# Changing a minibinder against a PqqD family chaperone

The target is a PqqD family peptide modification chaperone from Dechloromonas agitata.

Target sequence: MAHLRADAEILWREVDEGWIRFDTFSGTTLLLSPLARFVLSAIDESAEALSPAQIVELVLAEEGDADPADCFVEVESTLQILSGAELIEPCRL

Starting minibinder: SLNAKNPEDFIPWIIESTVFDPDEEVESVIVLDIPEETARRGANAVVDFLREIYSKRGYNLEASVDVREEYVDGKLKVVIRIRMRLVRKQ

Computed backbone of the complex, before any changes:
């Protein structure tokens, strides 16, 4: 059950506005903003659970001029949104 | 990579819509704190994608997108309404 989104029933499409995830089983489409996509990809590619602070470090590595405090707020907001959409499991900190 | 060019690229948002059963009109309502222009482009991208995917499955997608600023809990938000219906091709 935890593997349904990794099946051939999930379609991904990159567009200028972000990333589209289509679940052919439910008929549900999500368009993820660039930050939401980046955070989700980092979590999916990590062998270990990532803390918000670790995710912030990854974002800052991509956007070195970003304010770390603003980045932390936006990353935490991103994690809440992704968890609410059931794309990730809550990370114990 | 993140490739952020605009301030809204650092804002976390998701547009969610669902359409599954043929011949039934479904409305998805999404409330976001992003520029109206960004919301409209995103909603249109979802519709264009779904039109392409369902066309390959023998359906024409009938859709309308309405994007407006509305007050929600005393804050100005952008409300996206996407109405969709799948119509079998002849």
């Amino acid at each position: 059950m935890a593997h349904l989104r990794a099946d051939a029933e999930i379609l991904w499409r990159e567009v200028d506005e972000g990333w589209i995830r289509f679940d052919t089983f439910s008929g549900t489409t999500l368009l993820l903003s660039p930050l939401a996509r980046f955070v989700l990809s980092a979590i999916d590619e990590s062998a270990e659970a990532l803390s918000p602070a670790q995710i912030v470090e990854l974002v800052l590595a991509e956007e070195g001029d970003a304010d770390p405090a603003d980045c932390f707020v936006e990353v935490e907001s991103t994690l809440q949104i992704l968890s609410g959409a059931e794309l990730i499991e809550p990370c114990r900190l | 990579s993140l490739n952020a060019k605009n301030p809204e690229d650092f804002i976390p948002w998701i547009i969610e819509s669902t359409v599954f059963d043929p011949d039934e009109e479904v409305e998805s309502v999404i409330v976001l704190d992003i520029p109206e222009e960004t919301a409209r482009r995103g909603a249109n991208a979802v519709v264009d994608f779904l039109r392409e995917i369902y066309s390959k499955r023998g359906y024409n997608l009938e859709a309308s997108v309405d994007v407006r600023e509305e007050y929600v809990d005393g804050k100005l938000k952008v409300v996206i309404r996407i109405r969709m219906r799948l119509v079998r091709k002849q």

All structures and binding outcomes here were computed, not measured.

## 1. Leu2 to Arg, Ile11 to Ala, Phe20 to Met

These three loop changes left predicted binding essentially unchanged. Leu2 had rested against the target's Pro34, Phe38 and Glu62, whereas arginine found no steady partner. Ala11 kept the backbone hydrogen bond to target Ser33, and Met20 touched target Ser26 but no longer Gly27. The starting design remained the incumbent, the best so far.

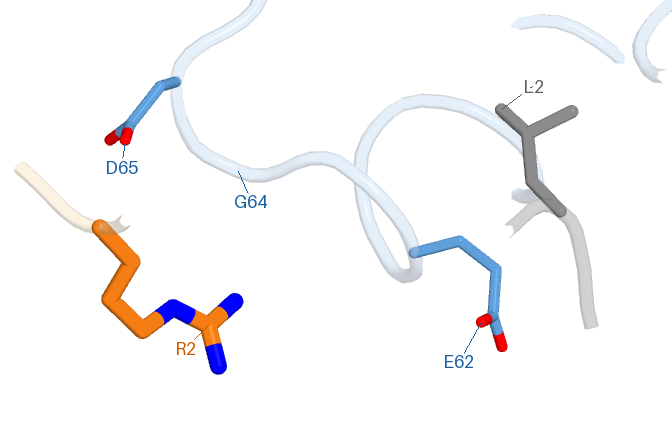
Leu2 to Arg near target Glu62, Gly64 and Asp65, with the old side chain gray (overlaid on the new pose), the new one orange and target residues blue. Here and below, any dashes link polar atoms that lie close in one sampled model; the text goes by what most predictions agree on, which may be fewer bonds.

## 2. Glu16 to Gln

Predicted binding held about level with this change, which was not kept. Position 16 lies on the binder's first strand, which pairs with the target's backbone. Glutamine lay against target Thr28 and Leu30 just as glutamate had, suggesting that the negative charge mattered little.

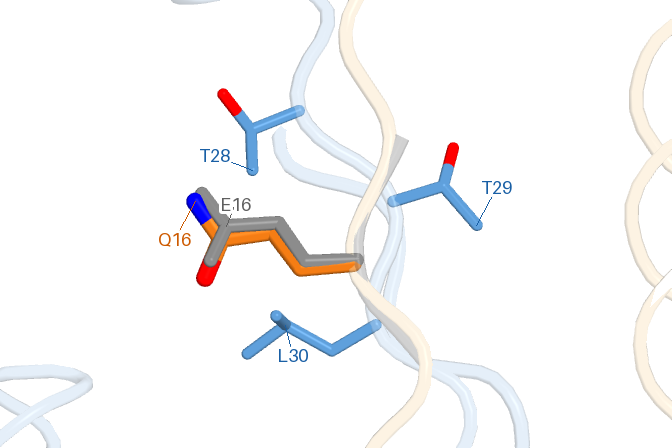
Glu16 to Gln beside target Thr28, Thr29 and Leu30.

## 3. Trp13 to Phe

This change improved predicted binding, and the mutant became the incumbent. In the loop just before the first strand, phenylalanine preserved tryptophan's contacts with target Leu31 and Ser33, including the backbone hydrogen bonding to Ser33. The smaller ring may have fitted more easily, but the contacts themselves did not explain the gain.

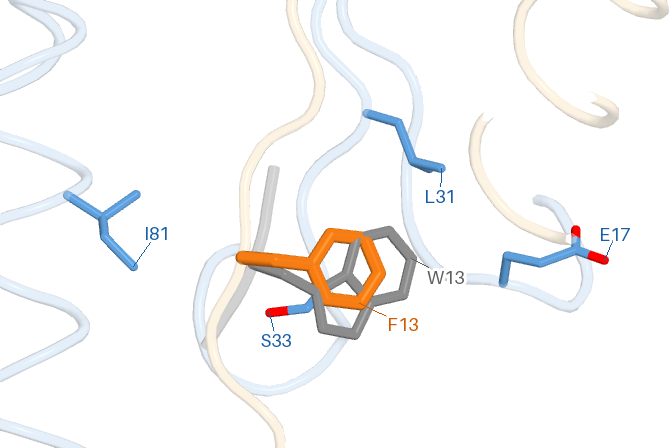
Trp13 to Phe among target Glu17, Leu31, Ser33 and Ile81.

## 4. Ala4 to Ile, Phe10 to Leu, Glu16 to Gln

Together these changes reduced predicted binding, so the Phe13 incumbent stayed. Ile4 still touched target Glu63 but lost alanine's backbone hydrogen bond to it. Phe10 had also leaned on Glu63, while leucine only grazed target Leu35, Val59, Ala66 and Glu74. Gln16 kept its contacts and had been neutral alone, making the two loop changes the likelier causes.

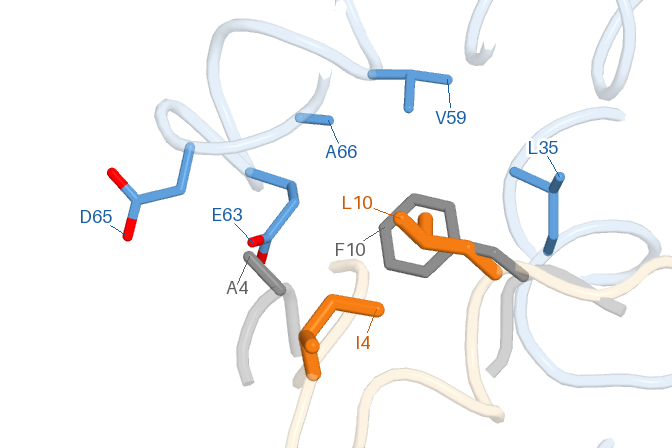
Phe10 to Leu and Ala4 to Ile near target Leu35, Val59, Glu63, Asp65 and Ala66.

## 5. Leu2 to Phe, Phe13 to Thr, Gly42 to Arg

Predicted binding was sharply reduced, and the mutant was dropped. Phe2 extended leucine's reach to target Val59, Glu62 and Glu63, and Arg42, on the binder's helix, formed a salt bridge with target Glu17. However, Thr13 kept only its backbone hydrogen bonds to target Ser33, and both it and binder Ile15 lost touch with target Leu31. Removing the ring may have outweighed the additions, though no change was isolated.

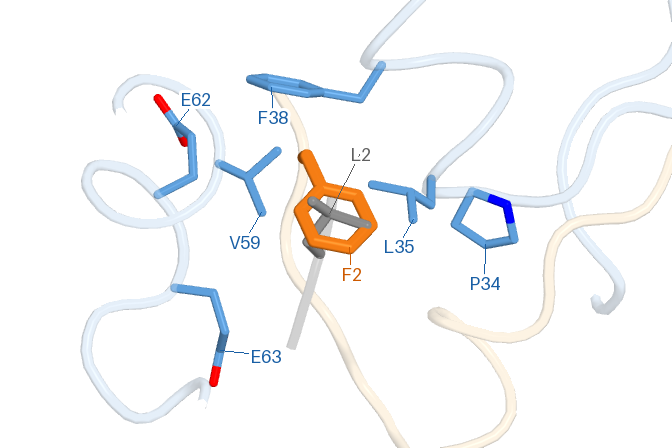
Leu2 to Phe among target Pro34, Leu35, Phe38, Val59, Glu62 and Glu63.

## 6. Ala4 to Ile

On its own, this change reduced predicted binding and was set aside. This time Ile4 retained both the contact and the backbone hydrogen bond with target Glu63, but binder Leu2 slipped away from target Pro34 and Leu35. The bulkier, branched side chain may have disturbed how the N-terminal loop settled.

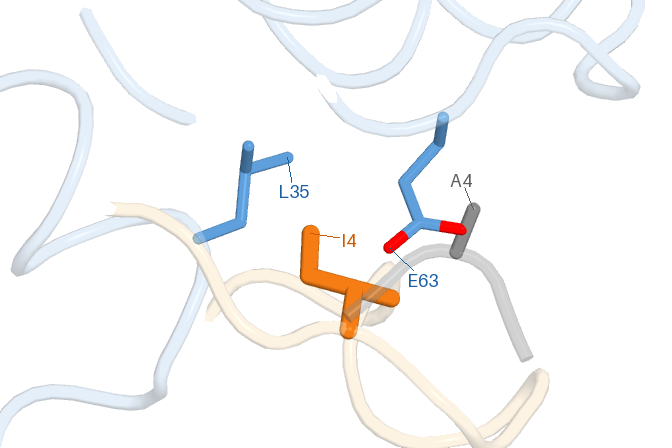
Ala4 to Ile near target Leu35 and Glu63, with the old binder overlaid on the new pose.

## 7. Phe13 to Arg, Glu16 to Gln, Leu50 to Gln

The incumbent stayed, as this combination reduced predicted binding. Arg13 held on to target Ser33 but gave up Leu31, and Gln16 kept its usual neighbours. On the helix, Leu50 had lain against target Phe22, whereas glutamine touched Thr29 instead. Two hydrophobic contacts had gone as polar residues came in, and either loss could have been responsible.

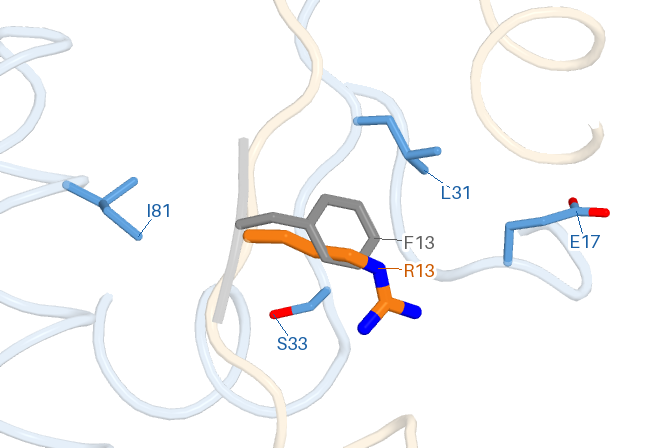
Phe13 to Arg near target Glu17, Leu31, Ser33 and Ile81.

## 8. Pro12 to Val

Predicted binding was reduced by this loop change, so proline stayed. It had sat against Glu74 and Thr78 on a target helix; valine kept Thr78 but exchanged Glu74 for Ile81. Proline restricts backbone rotation, and it may have held the loop in a shape that valine supported less well.

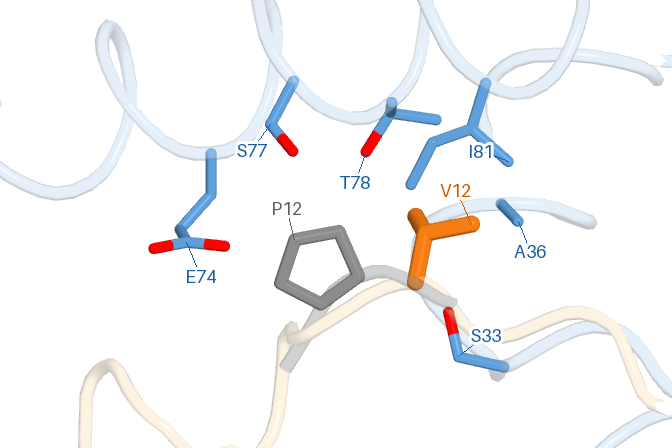
Pro12 to Val near target Ser33, Ala36, Glu74, Ser77, Thr78 and Ile81.

## 9. Asp9 to Ala

The mutant's predicted binding was about unchanged, and it did not replace the incumbent. Like aspartate, alanine touched target Pro34 and made a backbone hydrogen bond with Leu35. This loop position apparently had little need of its carboxylate.

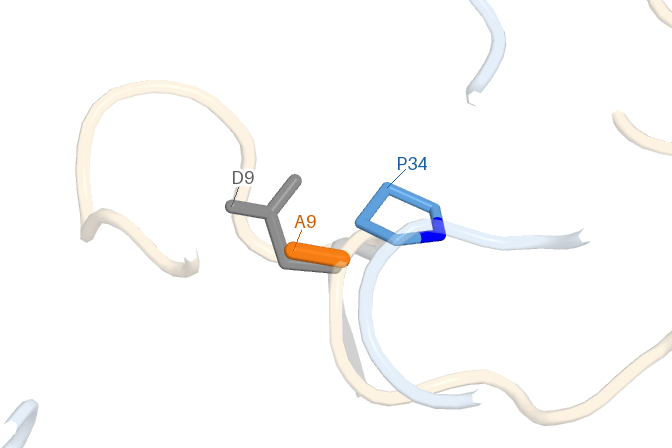
Asp9 to Ala beside target Pro34.

## 10. Phe13 to Tyr, Ile14 to Thr, Glu16 to Ile

This trio reduced predicted binding and was not carried forward. Tyr13 lost target Leu31 and part of the hydrogen bonding to Ser33. On the strand, Ile14 had nestled among target Leu30, Leu32, Ile81 and Leu82, but the smaller, polar threonine reached only Leu32 and Ile81. Ile16 also let go of target Leu30. Contacts thinned at every changed position, so the blame could not be assigned.

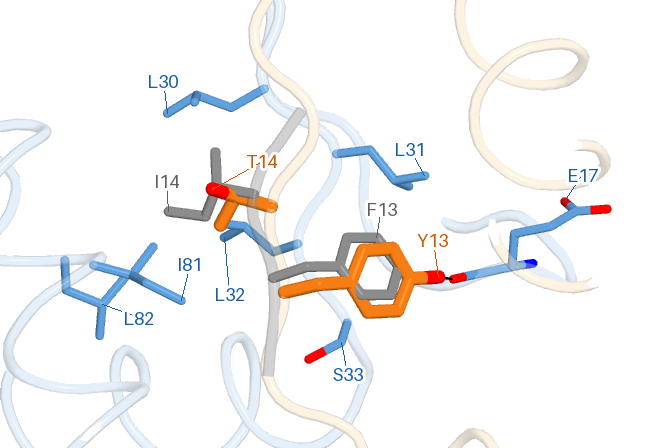
Phe13 to Tyr and Ile14 to Thr near target Glu17, Leu30, Leu31, Leu32, Ser33, Ile81 and Leu82.

## 11. Phe13 to Gln

Predicted binding was greatly reduced, and phenylalanine stayed. Glutamine made no stable contact with the target, and the binder shifted. Backbone hydrogen bonds vanished from binder positions 11 and 13 to target Ser33, and from Asp9 to target Leu35. The ring had probably helped seat the whole loop, which a flexible polar side chain could not do.

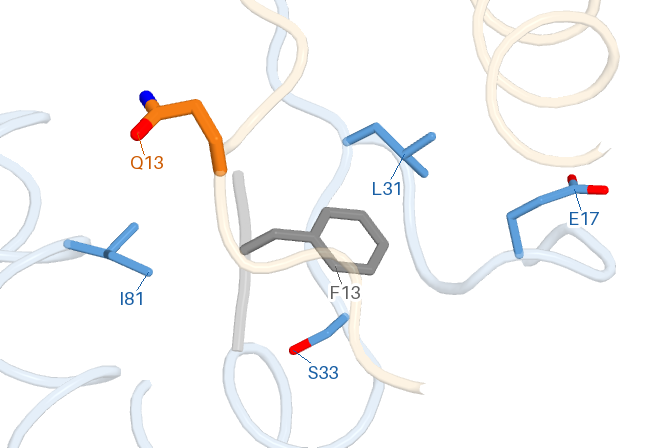
Phe13 to Gln near target Glu17, Leu31, Ser33 and Ile81.

## 12. Ile14 to Tyr

This change reduced predicted binding and was discarded. Tyrosine still met target Leu30, Leu32 and Ile81, but touched Ala85 instead of Leu82, while binder Phe13 came away from target Leu31. A long ring with a polar tip seemed to suit this hydrophobic pocket less well than compact isoleucine.

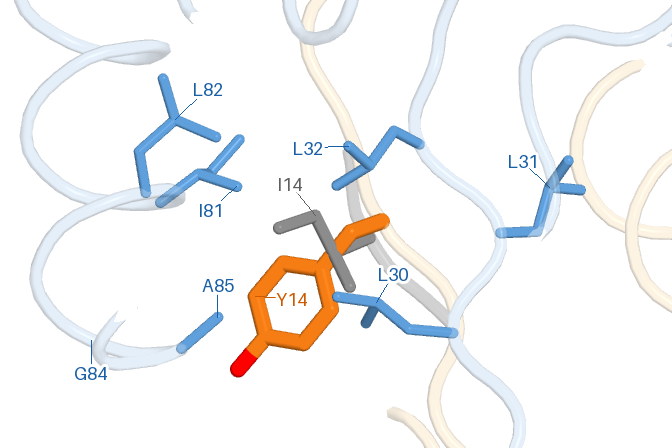
Ile14 to Tyr among target Leu30, Leu31, Leu32, Ile81, Leu82, Gly84 and Ala85.

## 13. Glu16 to Leu

Leucine here reduced predicted binding, leaving the incumbent in place. Glutamate had lain along target Thr28 and Leu30, but leucine merely brushed Thr28 and Thr29. Glutamine had kept the Leu30 contact and isoleucine had lost it, so a longer side chain without early branching may have mattered more than hydrophobicity.

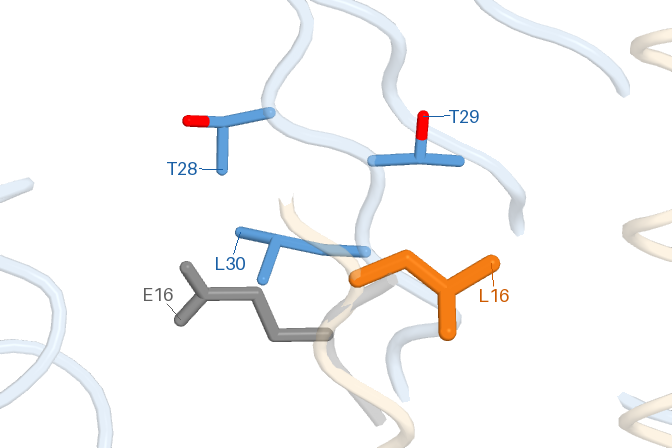
Glu16 to Leu beside target Thr28, Thr29 and Leu30.

## 14. Ala4 to Val, Phe13 to Ile, Phe49 to Ile

These changes reduced predicted binding steeply, and none was kept. Ile13 lost the hydrogen bonds to target Ser33 and moved to Leu30, Leu32 and Ile81, the pocket Ile14 had occupied, suggesting that the strand had slipped. Val4 left target Glu63 for Ala66 and Cys71. On the helix, Ile49 kept target Arg13 and Ile20 but lost Phe22 and Thr29. Any of the three could have contributed.

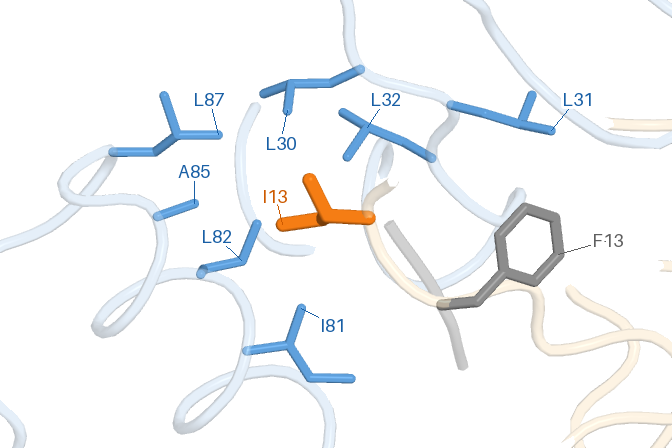
Phe13 to Ile near target Leu30, Leu31, Leu32, Ile81, Leu82, Ala85 and Leu87, with the old binder overlaid on the new pose.

## 15. Phe10 to Met, Ile11 to Arg, Ser17 to Ala

Predicted binding improved, and this mutant took over as the incumbent, carrying Phe13 with it. Met10 gave up target Glu63 and Arg11 lost the backbone hydrogen bond to target Ser33, each making only glancing contacts. Ala17 kept the strand's backbone bond to target Thr29.

Elsewhere, binder Pro12 gained target Ser77 and Ile81, and Leu2 formed a backbone hydrogen bond to target Glu63, while Asp9 released target Pro34 and Leu35. The loop may have settled more favorably, but no single change could be credited.

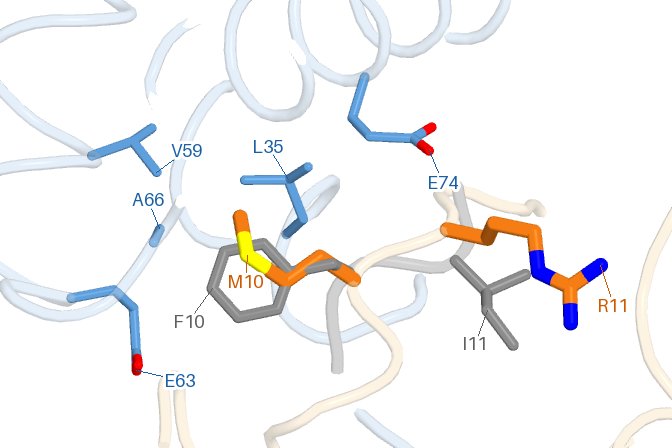
Phe10 to Met and Ile11 to Arg near target Leu35, Val59, Glu63, Ala66 and Glu74.

## 16. Pro12 to Val, Ala17 to Met, Phe49 to Tyr

Against the new incumbent, predicted binding was heavily reduced, and the mutant was dropped. Val12 again lost target Glu74, while Met17 kept the backbone bond to target Thr29. Tyr49, like isoleucine before it, lost target Phe22 and Thr29. Valine had already been unfavorable alone; the hydroxyl at 49 or the extra bulk at 17 may have added to the cost.

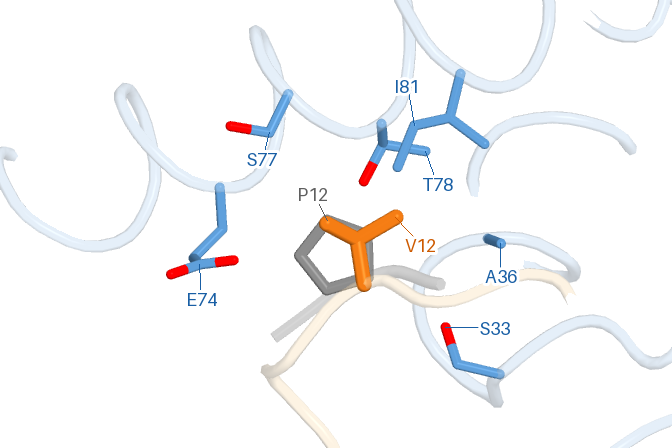
Pro12 to Val near target Ser33, Ala36, Glu74, Ser77, Thr78 and Ile81.

## 17. Ile14 to Phe

This single change greatly reduced predicted binding, so isoleucine stayed. Phenylalanine kept target Leu30, Leu32 and Ile81 and added Ala36 and Leu82, but binder Pro12 lost target Ser77 and Ile81. As with tyrosine, a neighbour lost its footing, suggesting that an aromatic ring was too bulky here even without a hydroxyl.

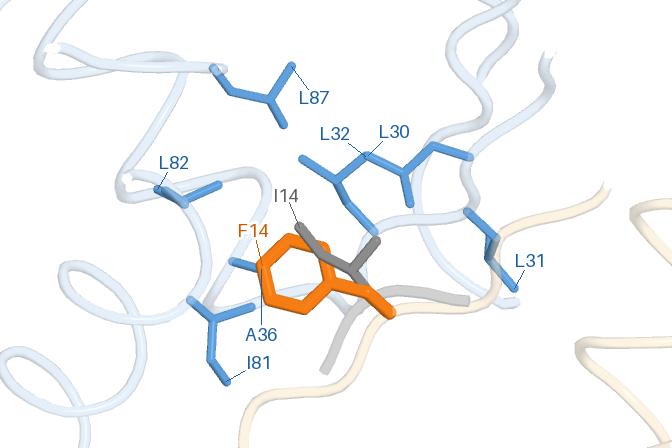
Ile14 to Phe among target Leu30, Leu31, Leu32, Ala36, Ile81, Leu82 and Leu87.

## 18. Met10 to Phe, Arg11 to Lys, Ile30 to Thr

Predicted binding was roughly unchanged, and the incumbent stood. Phe10 sat more firmly than methionine, against target Val59, Ala66 and Cys71, and Lys11 restored the backbone hydrogen bond to target Ser33, but binder Leu2 lost its bond to target Glu63. Position 30, on the binder's second strand, had no lasting target contact with either residue. Neither Met10 nor Arg11 appeared essential.

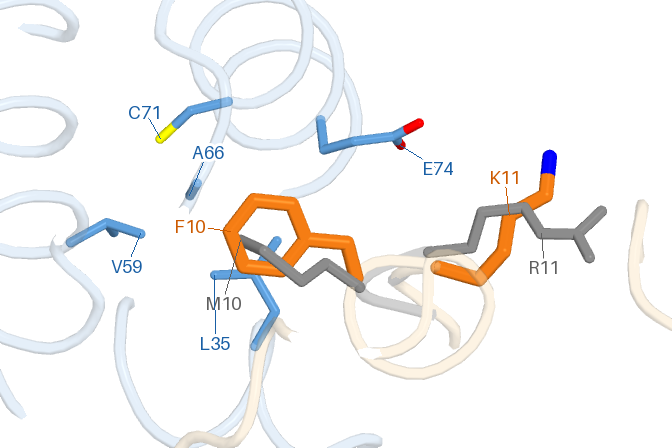
Met10 to Phe and Arg11 to Lys near target Leu35, Val59, Ala66, Cys71 and Glu74.

## The final design and what the target wants

The best design overall was mutant 15, combining Trp13 to Phe with Phe10 to Met, Ile11 to Arg and Ser17 to Ala. Its interface was confidently modelled, and predicted binding was greatly improved over the start.

Final sequence: SLNAKNPEDMRPFIIEATVFDPDEEVESVIVLDIPEETARRGANAVVDFLREIYSKRGYNLEASVDVREEYVDGKLKVVIRIRMRLVRKQ

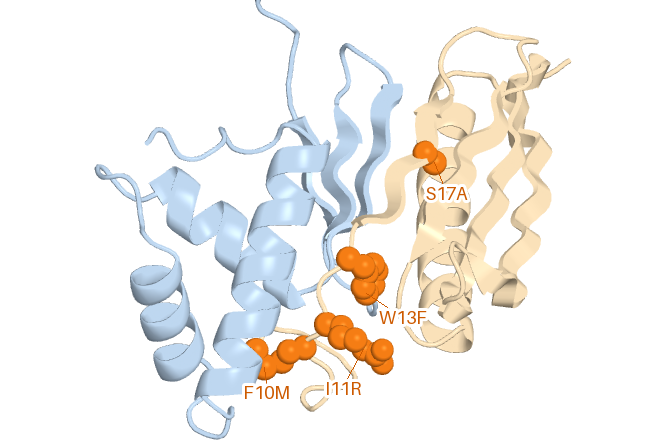
The final complex, with the target pale blue, the binder pale orange and side chains that differ from the start as orange spheres.

The predictions favored backbone pairing from binder positions 13, 15 and 17 to target Ser33, Leu31 and Thr29. Around that pairing, they preferred rigid proline at 12 against the target helix, phenylalanine at 13, compact isoleucine at 14 in the pocket of target Leu30, Leu32 and Ile81, and glutamate or glutamine at 16.

The binder's helix supplied another patch, with Phe49, Leu50, Ile53 and Tyr54 around target Phe22, and Glu52 forming a salt bridge with target Arg13. Keeping Phe49 and Leu50 looked prudent, although they were only changed in combinations. In the N-terminal loop, small alanine was favored at 4, while positions 9 to 11 were more forgiving.

The clearest things to avoid, by these predictions, were glutamine at 13, aromatic rings at 14, valine at 12, leucine at 16 and isoleucine at 4. Extra contacts from a larger side chain were a poor guide when its neighbours lost their own.